# A minibinder sheet against 5-hydroxyisourate hydrolase

A tyrosine in the C-terminal tail of 5-hydroxyisourate hydrolase was the landmark of this site, a large aromatic side chain just ahead of the closing arginine, glycine and serine. The rest of the site offered histidines, leucines and a loop bearing two aspartates and an arginine. An 86-residue minibinder lay across this surface, using mainly its β-strands. Every structure and binding effect described here was computed, and none was measured.

Target sequence: MAGFLTTHVLDTARGCPAEGLKIDLYRIEGKERIHLRSLTTNDDGRTDEQILPEGEFATGTYELVFHAGGYLRATGQAGADPLFLDEVPLRFGMSEADSHYHVPLLLSPYGYSTYRGS

Starting binder sequence: GKEKLEKLKELLKKYADYIRVSKDGNSLTLFNKEKGFVIDIMAYDGEFHIYFVSKEELLKFFKVKIEEESAEEIAEKILKAMKELL

Structure prediction before any mutation:
């Protein structure tokens, strides 16, 4: 069984999932940053499809870019330009070919965090 | 699991400023803004994966087998963790 990648974007300032937040997925190969997919979060703060589906999963180094600035502006949380958090990159490794990787983002205008349970 | 998550929602809603079972019935998200925590629950492969997050930090993660525990038993585990961690 192949692995897969999912996310969940949570707006900790408003206390709700972050709907309508754009996400880009890249694969990192040496110095190259190869764009794989673009997705937008649904009203649960998740994506309707897996970010990296089982049929496309490969181990390696990846980067998720969360377009927080667009979301913060759309929800009335934007401060002065340039925004403190505009693009939030998370680079991580996936070394287990048959694991579920869940890489969430907790977001507020001046802070973010991510975590992995397993 | 959607029915069990809806039951869990009812048992936990008094601790939440926001609580929702997803449209696909596979997850539950709970925010308590006053105390600054999130509980995120996702159903995978016959298990609920339960995350306790305070502001910027994962405080606890555990799994329960959906068919082996009642909603009341799961709620008790969650409430115990809340009292110990938050």
């Amino acid at each position: 069984m192949a692995g897969f990648l999912t996310t969940h974007v949570l707006d900790t300032a408003r206390g709700c999932p972050a709907e309508g937040l754009k996400i880009d997925l890249y694969r990192i190969e040496g110095k190259e940053r190869i764009h794989l997919r673009s997705l937008t979060t649904n009203d649960d703060g998740r994506t309707d499809e897996q970010i990296l589906p089982e049929g496309e999963f490969a181990t390696g180094t990846y980067e998720l870019v969360f377009h927080a600035g667009g979301y913060l502006r759309a929800t009335g949380q934007a401060g002065a330009d340039p925004l403190f958090l505009d693009e939030v990159p998370l680079r991580f490794g996936m070394s287990e070919a048959d694991s579920h990787y869940h890489v969430p983002l907790l977001l507020s205008p001046y802070g973010y965090s991510t975590y992995r349970g397993s | 699991g959607k029915e069990k998550l809806e039951k869990l929602k009812e048992l936990l809603k008094k601790y939440a400023d926001y609580i929702r079972v997803s449209k696909d019935g596979n997850s539950l998200t709970l925010f308590n803004k006053e105390k600054g925590f999130v509980i995120d629950i996702m159903a995978y492969d016959g298990e609920f994966h339960i995350y306790f997050v305070s502001k910027e930090e994962l405080l606890k993660f555990f799994k329960v087998k959906i068919e082996e525990e009642s909603a009341e038993e799961i709620a008790e585990k969650i409430l115990k963790a809340m009292k110990e961690l938050l």

Each trial changed one or two binder residues in the template, meaning the best design up to that point.

## Strand 4 beside the tail tyrosine

Trial 1 changed valine 53 to alanine, and predicted binding was greatly improved. On binder strand 4, the valine had rested against the target's Leu106 and Tyr115, whereas alanine reached only Tyr115. Elsewhere, binder Val38 met target Leu10, and binder Asp40 settled against His8 and gained a hydrogen bond to His102, although binder Tyr44 lost its bond to His100. Trimming the branched side chain may have let the neighbouring strand seat more closely. Ala53 was carried forward.

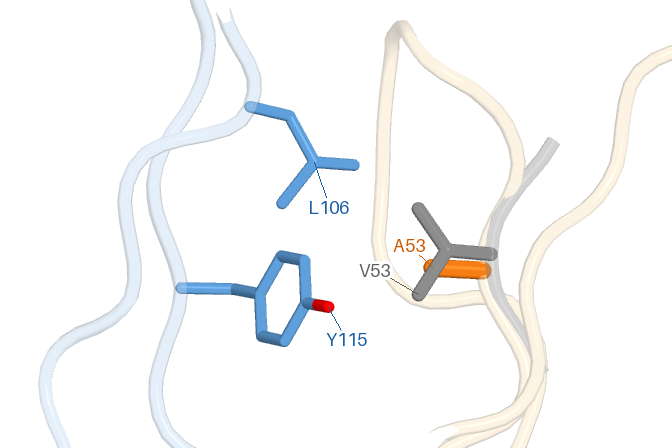
Valine 53 to alanine, with the old side chain in gray, the new one in orange, and target Leu106 and Tyr115 in blue. Throughout, dashed lines are the polar contacts of just the one model drawn; some don't hold up in repeat predictions, and the text doesn't count them.

## The acidic loop and the Leu10 patch

In trial 2, arginine 20 to tyrosine and lysine 23 to histidine together reduced predicted binding sharply. Arg20, on strand 1, had formed salt bridges with target Asp43 and Asp44, and Lys23, in the following loop, had paired with Asp43. The tyrosine merely leaned on Asp44, while the histidine hydrogen-bonded to Asp43. Binder Phe31 also let go of target Leu10 and Cys16. Removing positive charge opposite an acidic loop was a plausible cost, though neither change was tested alone.

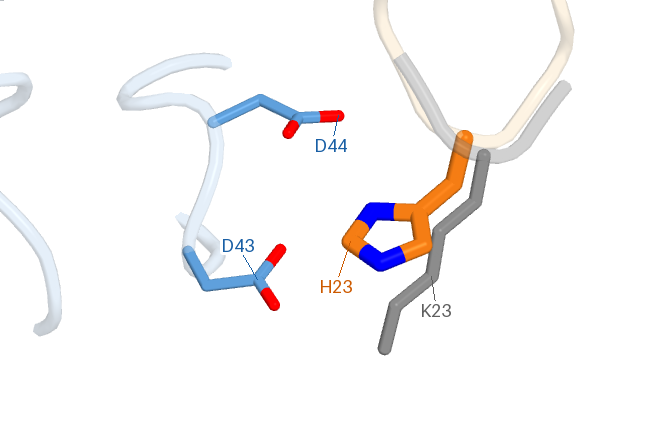
Lysine 23 to histidine, with target Asp43 and Asp44.

Trial 3 combined leucine 28 to tryptophan with phenylalanine 31 to asparagine, and predicted binding was greatly reduced. Both sat on strand 2, where Leu28 had only grazed target Arg46 but Phe31 had covered Leu10, Gly15 and Cys16. The variant could not be placed reliably on the target, so there were no new contacts to interpret.

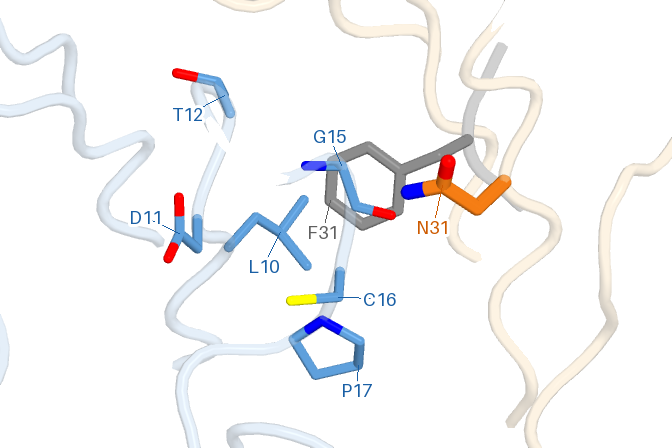
Phenylalanine 31 to asparagine, with target residues including Leu10, Gly15 and Cys16.

Pairing phenylalanine 31 to asparagine with glutamate 56 to tyrosine, in trial 4, reduced predicted binding. Asn31 retained target Gly15 but lost Leu10 and Cys16. In the loop after strand 4, Tyr56 brushed target Ser113 as lightly as the glutamate had. A short polar amide was probably a poor cover for the largely nonpolar Leu10 patch, but the loop change could have shared the blame.

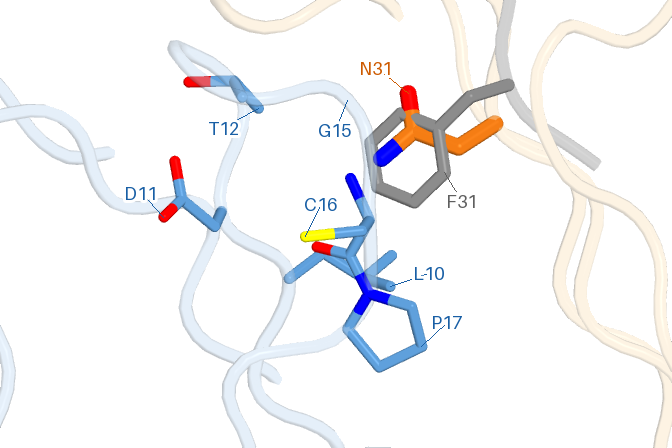
Phenylalanine 31 to asparagine, beside target Leu10 through Thr12 and Gly15 through Pro17.

## Along the C-terminal tail

Trial 5 changed tyrosine 51 to aspartate, which reduced predicted binding. From strand 4, the tyrosine had spanned target His102, Tyr115 and Gly117. Aspartate kept Gly117 and hydrogen-bonded to Ser118, including its backbone, but gave up both rings. Binder Lys23 also lost its salt bridge to Asp43. The new hydrogen bonds apparently did not repay those losses, perhaps because a carboxylate is costly to withdraw from water.

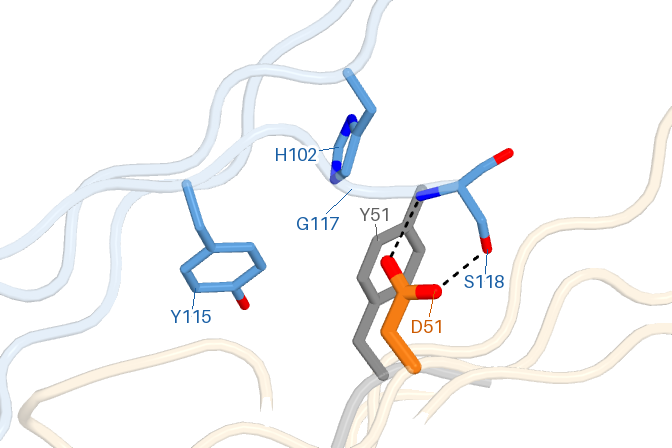
Tyrosine 51 to aspartate, with target His102, Tyr115, Gly117 and Ser118.

With tyrosine 51 to methionine, in trial 6, predicted binding was essentially unchanged. Methionine held only target Tyr115, but binder His49 picked up a hydrogen bond to the Gly117 backbone and a contact with Ser118. A flexible nonpolar chain, helped by its neighbour, seemed able to stand in for the ring. The template kept Tyr51.

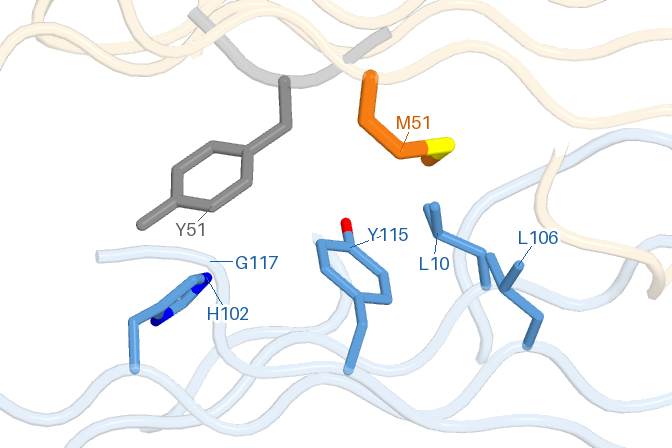
Tyrosine 51 to methionine, with target Leu10, His102, Leu106, Tyr115 and Gly117.

Leucine 58 to tyrosine, in trial 7, greatly reduced predicted binding. The leucine on strand 5 had lain against target Tyr115, while its replacement found no lasting partner. Binder Leu59 now touched Tyr115, and binder Phe61 lost Gly117. The larger ring probably did not fit the leucine's place and shifted the strand.

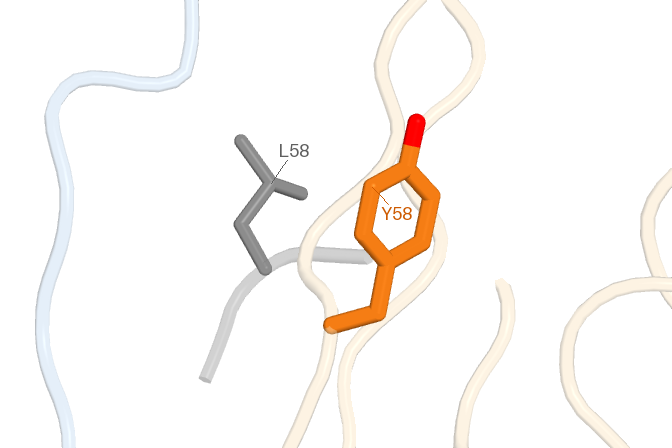
Leucine 58 to tyrosine, with the old binder laid onto the new pose and no target residue near enough to draw.

Trial 8 changed phenylalanine 61 to tryptophan, and predicted binding was again much reduced. Further along strand 5, Phe61 had sat against target Gly117, where the absence of a side chain can let a flat ring approach the backbone. The bulkier indole only skimmed Gly117 and Ser118, and binder Tyr51 lost its contact with Tyr115.

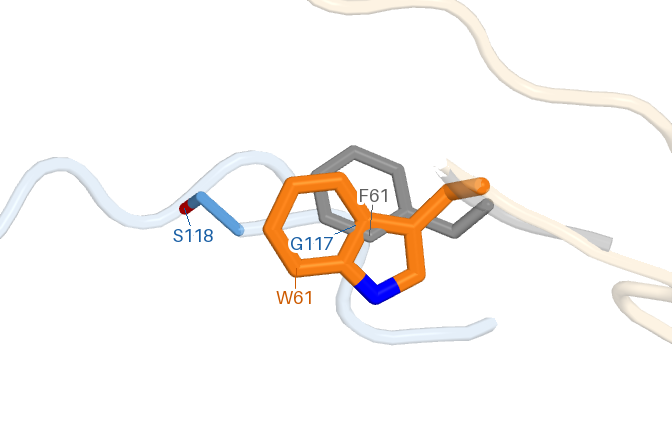
Phenylalanine 61 to tryptophan, with target Gly117 and Ser118.

In trial 9, phenylalanine 61 to leucine also reduced predicted binding by a wide margin. Leucine lost Gly117 and made no consistent target contact in its place. Binder Asp40 lost its packing against His8 and its bond to His102, and binder Tyr51 left His102 too. Since both a larger and a smaller side chain fared badly, this position seemed to depend on shape as well as hydrophobicity.

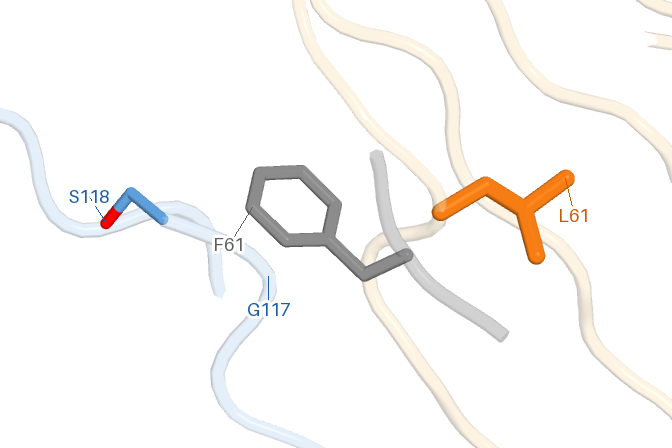
Phenylalanine 61 to leucine, with target Gly117 and Ser118.

## Around Ser113 and the histidines

Trial 10 joined serine 54 to isoleucine with glutamate 56 to leucine, and predicted binding was greatly reduced. Ser54, at the end of strand 4, had made only glancing contact with target Leu106, as had Glu56 with Ser113. No dependable bound arrangement emerged, so the contacts could not show why these two nonpolar replacements were so costly.

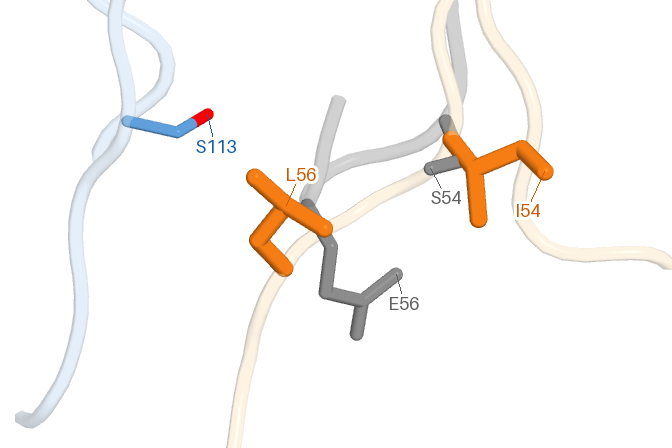
Serine 54 to isoleucine and glutamate 56 to leucine, with target Ser113.

Methionine 42 to histidine and glutamate 57 to alanine, made together in trial 11, strongly reduced predicted binding. In the template, Met42 on strand 3 had lain across target His100 and His102, but histidine only brushed Arg46. Binder Asp40 and Tyr51 also lost their hold on His102. Position 57, on strand 5, was marginal to the interface before and after. That pointed toward the loss of the pliable methionine as the cause, without isolating it.

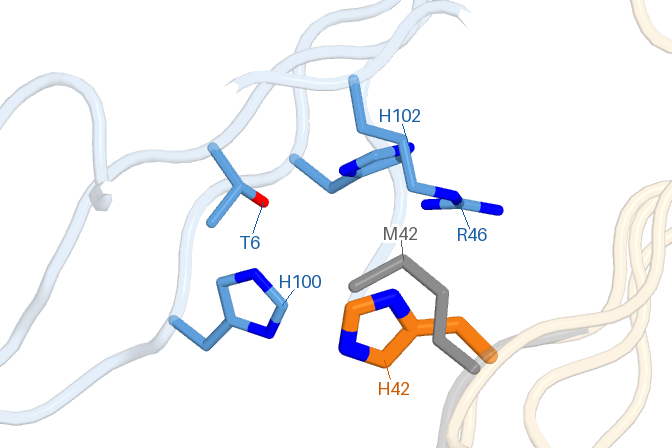
Methionine 42 to histidine, with target Thr6, Arg46, His100 and His102.

Trial 12 changed tyrosine 51 to phenylalanine, and predicted binding was reduced. The ring still met target His102, Tyr115 and Gly117, so the contacts did not explain the result. Nor was the hydroxyl a simple requirement, because methionine had been tolerated without one.

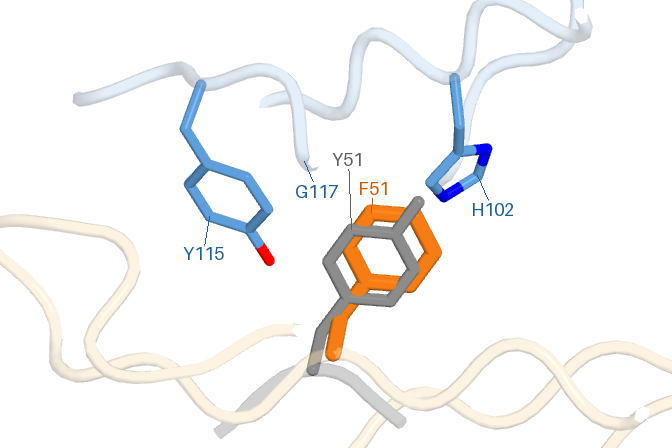
Tyrosine 51 to phenylalanine, with target His102, Tyr115 and Gly117.

Glutamate 56 to asparagine reduced predicted binding in trial 13. The glutamate had scarcely reached target Ser113, and asparagine touched Tyr112 and Ser113 just as faintly. Next door, however, binder Lys55 lost its contact with target Thr12 and its backbone hydrogen bond to Ser113, while binder Asp40 lost its bond to His102. Glu56 may have mattered indirectly, by helping to position its loop.

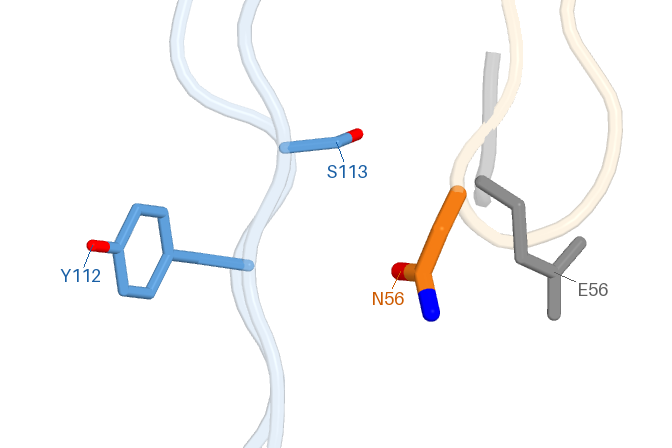
Glutamate 56 to asparagine, with target Tyr112 and Ser113.

## Across the face of the sheet

Trial 14 combined leucine 28 to valine with phenylalanine 31 to methionine, and predicted binding was improved. Val28 gave up the leucine's faint contact with target Arg46. Met31 kept Leu10, Gly15 and Cys16 and added Thr12, while binder Thr29 also reached Leu10. The gain came even though binder Asp40 lost its packing on His8 and its bond to His102. Methionine may have followed the patch better than a rigid ring, and valine generally favors strands, but their contributions could not be separated. Both changes entered the template.

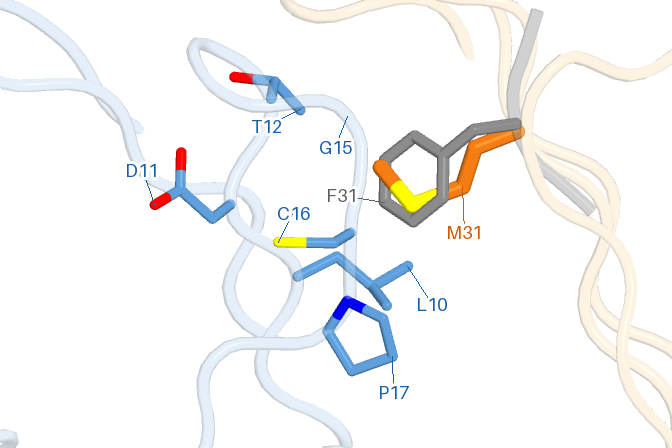
Phenylalanine 31 to methionine, with target residues including Leu10, Thr12, Gly15 and Cys16.

In trial 15, tyrosine 44 to asparagine with glutamate 56 to serine greatly reduced predicted binding. Tyr44, on strand 3, had rested on target Phe4 and His100. Asparagine instead met Ser118 and hydrogen-bonded to its backbone, and binder Lys23, Lys33 and Asp40 each lost a hydrogen bond to the target. Ser56, like the glutamate, hardly touched Ser113. Losing the aromatic contact may have let the sheet slide, although the loop change could also have contributed.

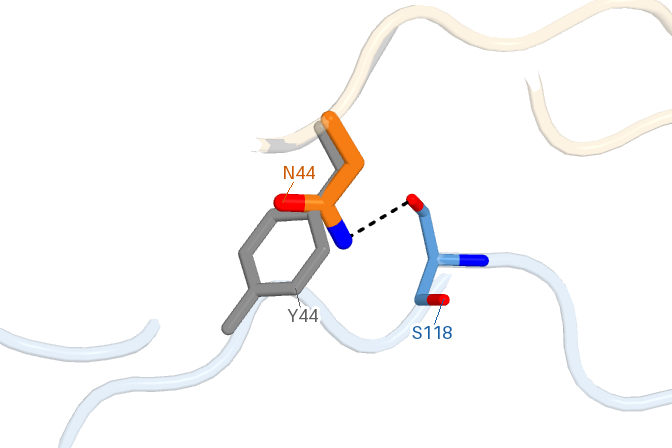
Tyrosine 44 to asparagine, with target Ser118 and the old binder laid onto the new pose.

Trial 16 made the change of tyrosine 51 to aspartate in the updated template, and predicted binding was greatly reduced. As before, aspartate exchanged packing on target His102 and Tyr115 for hydrogen bonds to Ser118. This time binder Met42 also lost Arg46, Tyr44 lost Phe4, and Phe61 lost Gly117. Polar bonds to the end of the tail again seemed a poor substitute for broad packing.

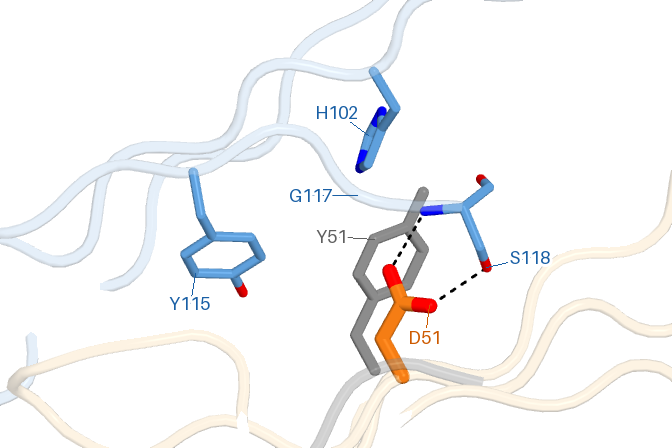
Tyrosine 51 to aspartate, beside target His102, Tyr115, Gly117 and Ser118.

## The whole interface

The best design came from trial 14 and carried Val28, Met31 and Ala53. Its predicted binding was greatly improved over the start, and its interface was modelled with confidence.

Final binder sequence: GKEKLEKLKELLKKYADYIRVSKDGNSVTLMNKEKGFVIDIMAYDGEFHIYFASKEELLKFFKVKIEEESAEEIAEKILKAMKELL

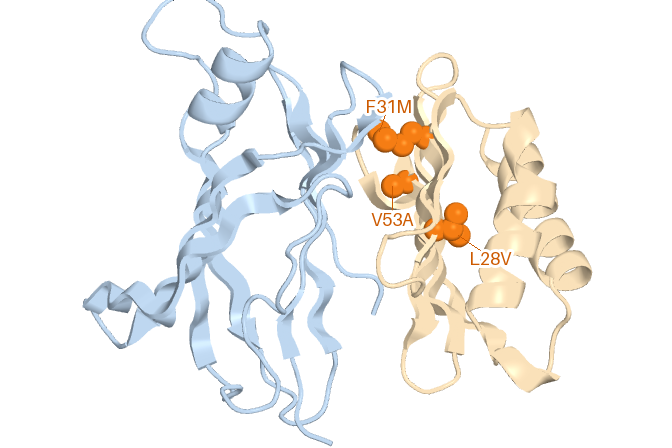
The final complex, with the target in pale blue, the binder in pale orange, and side chains that differ from the start as orange spheres.

The predictions favored a sheet with closely fitted side chains along the target's tail. The clearest evidence was for a small alanine at binder position 53 and leucine at 58, both against Tyr115, and for phenylalanine at 61 against Gly117. Position 51 accepted tyrosine or methionine, but fared worse with phenylalanine or aspartate.

Paired changes suggested, less firmly, a sizeable nonpolar residue such as methionine at 31 over the Leu10 patch, accompanied by valine at 28. They also supported methionine at 42 beside His102, tyrosine at 44 against Phe4 and His100, and positive residues at 20 and 23 near the acidic loop. Binder Ser27, Thr29 and Asp40 supplied polar partners for target Arg46, with Asp40 also bonding to His8, but these were never varied.

The predictions disfavored resizing Leu58 or Phe61, trading broad packing for short polar side chains, and replacing Glu56, even though it made so little direct contact with the target.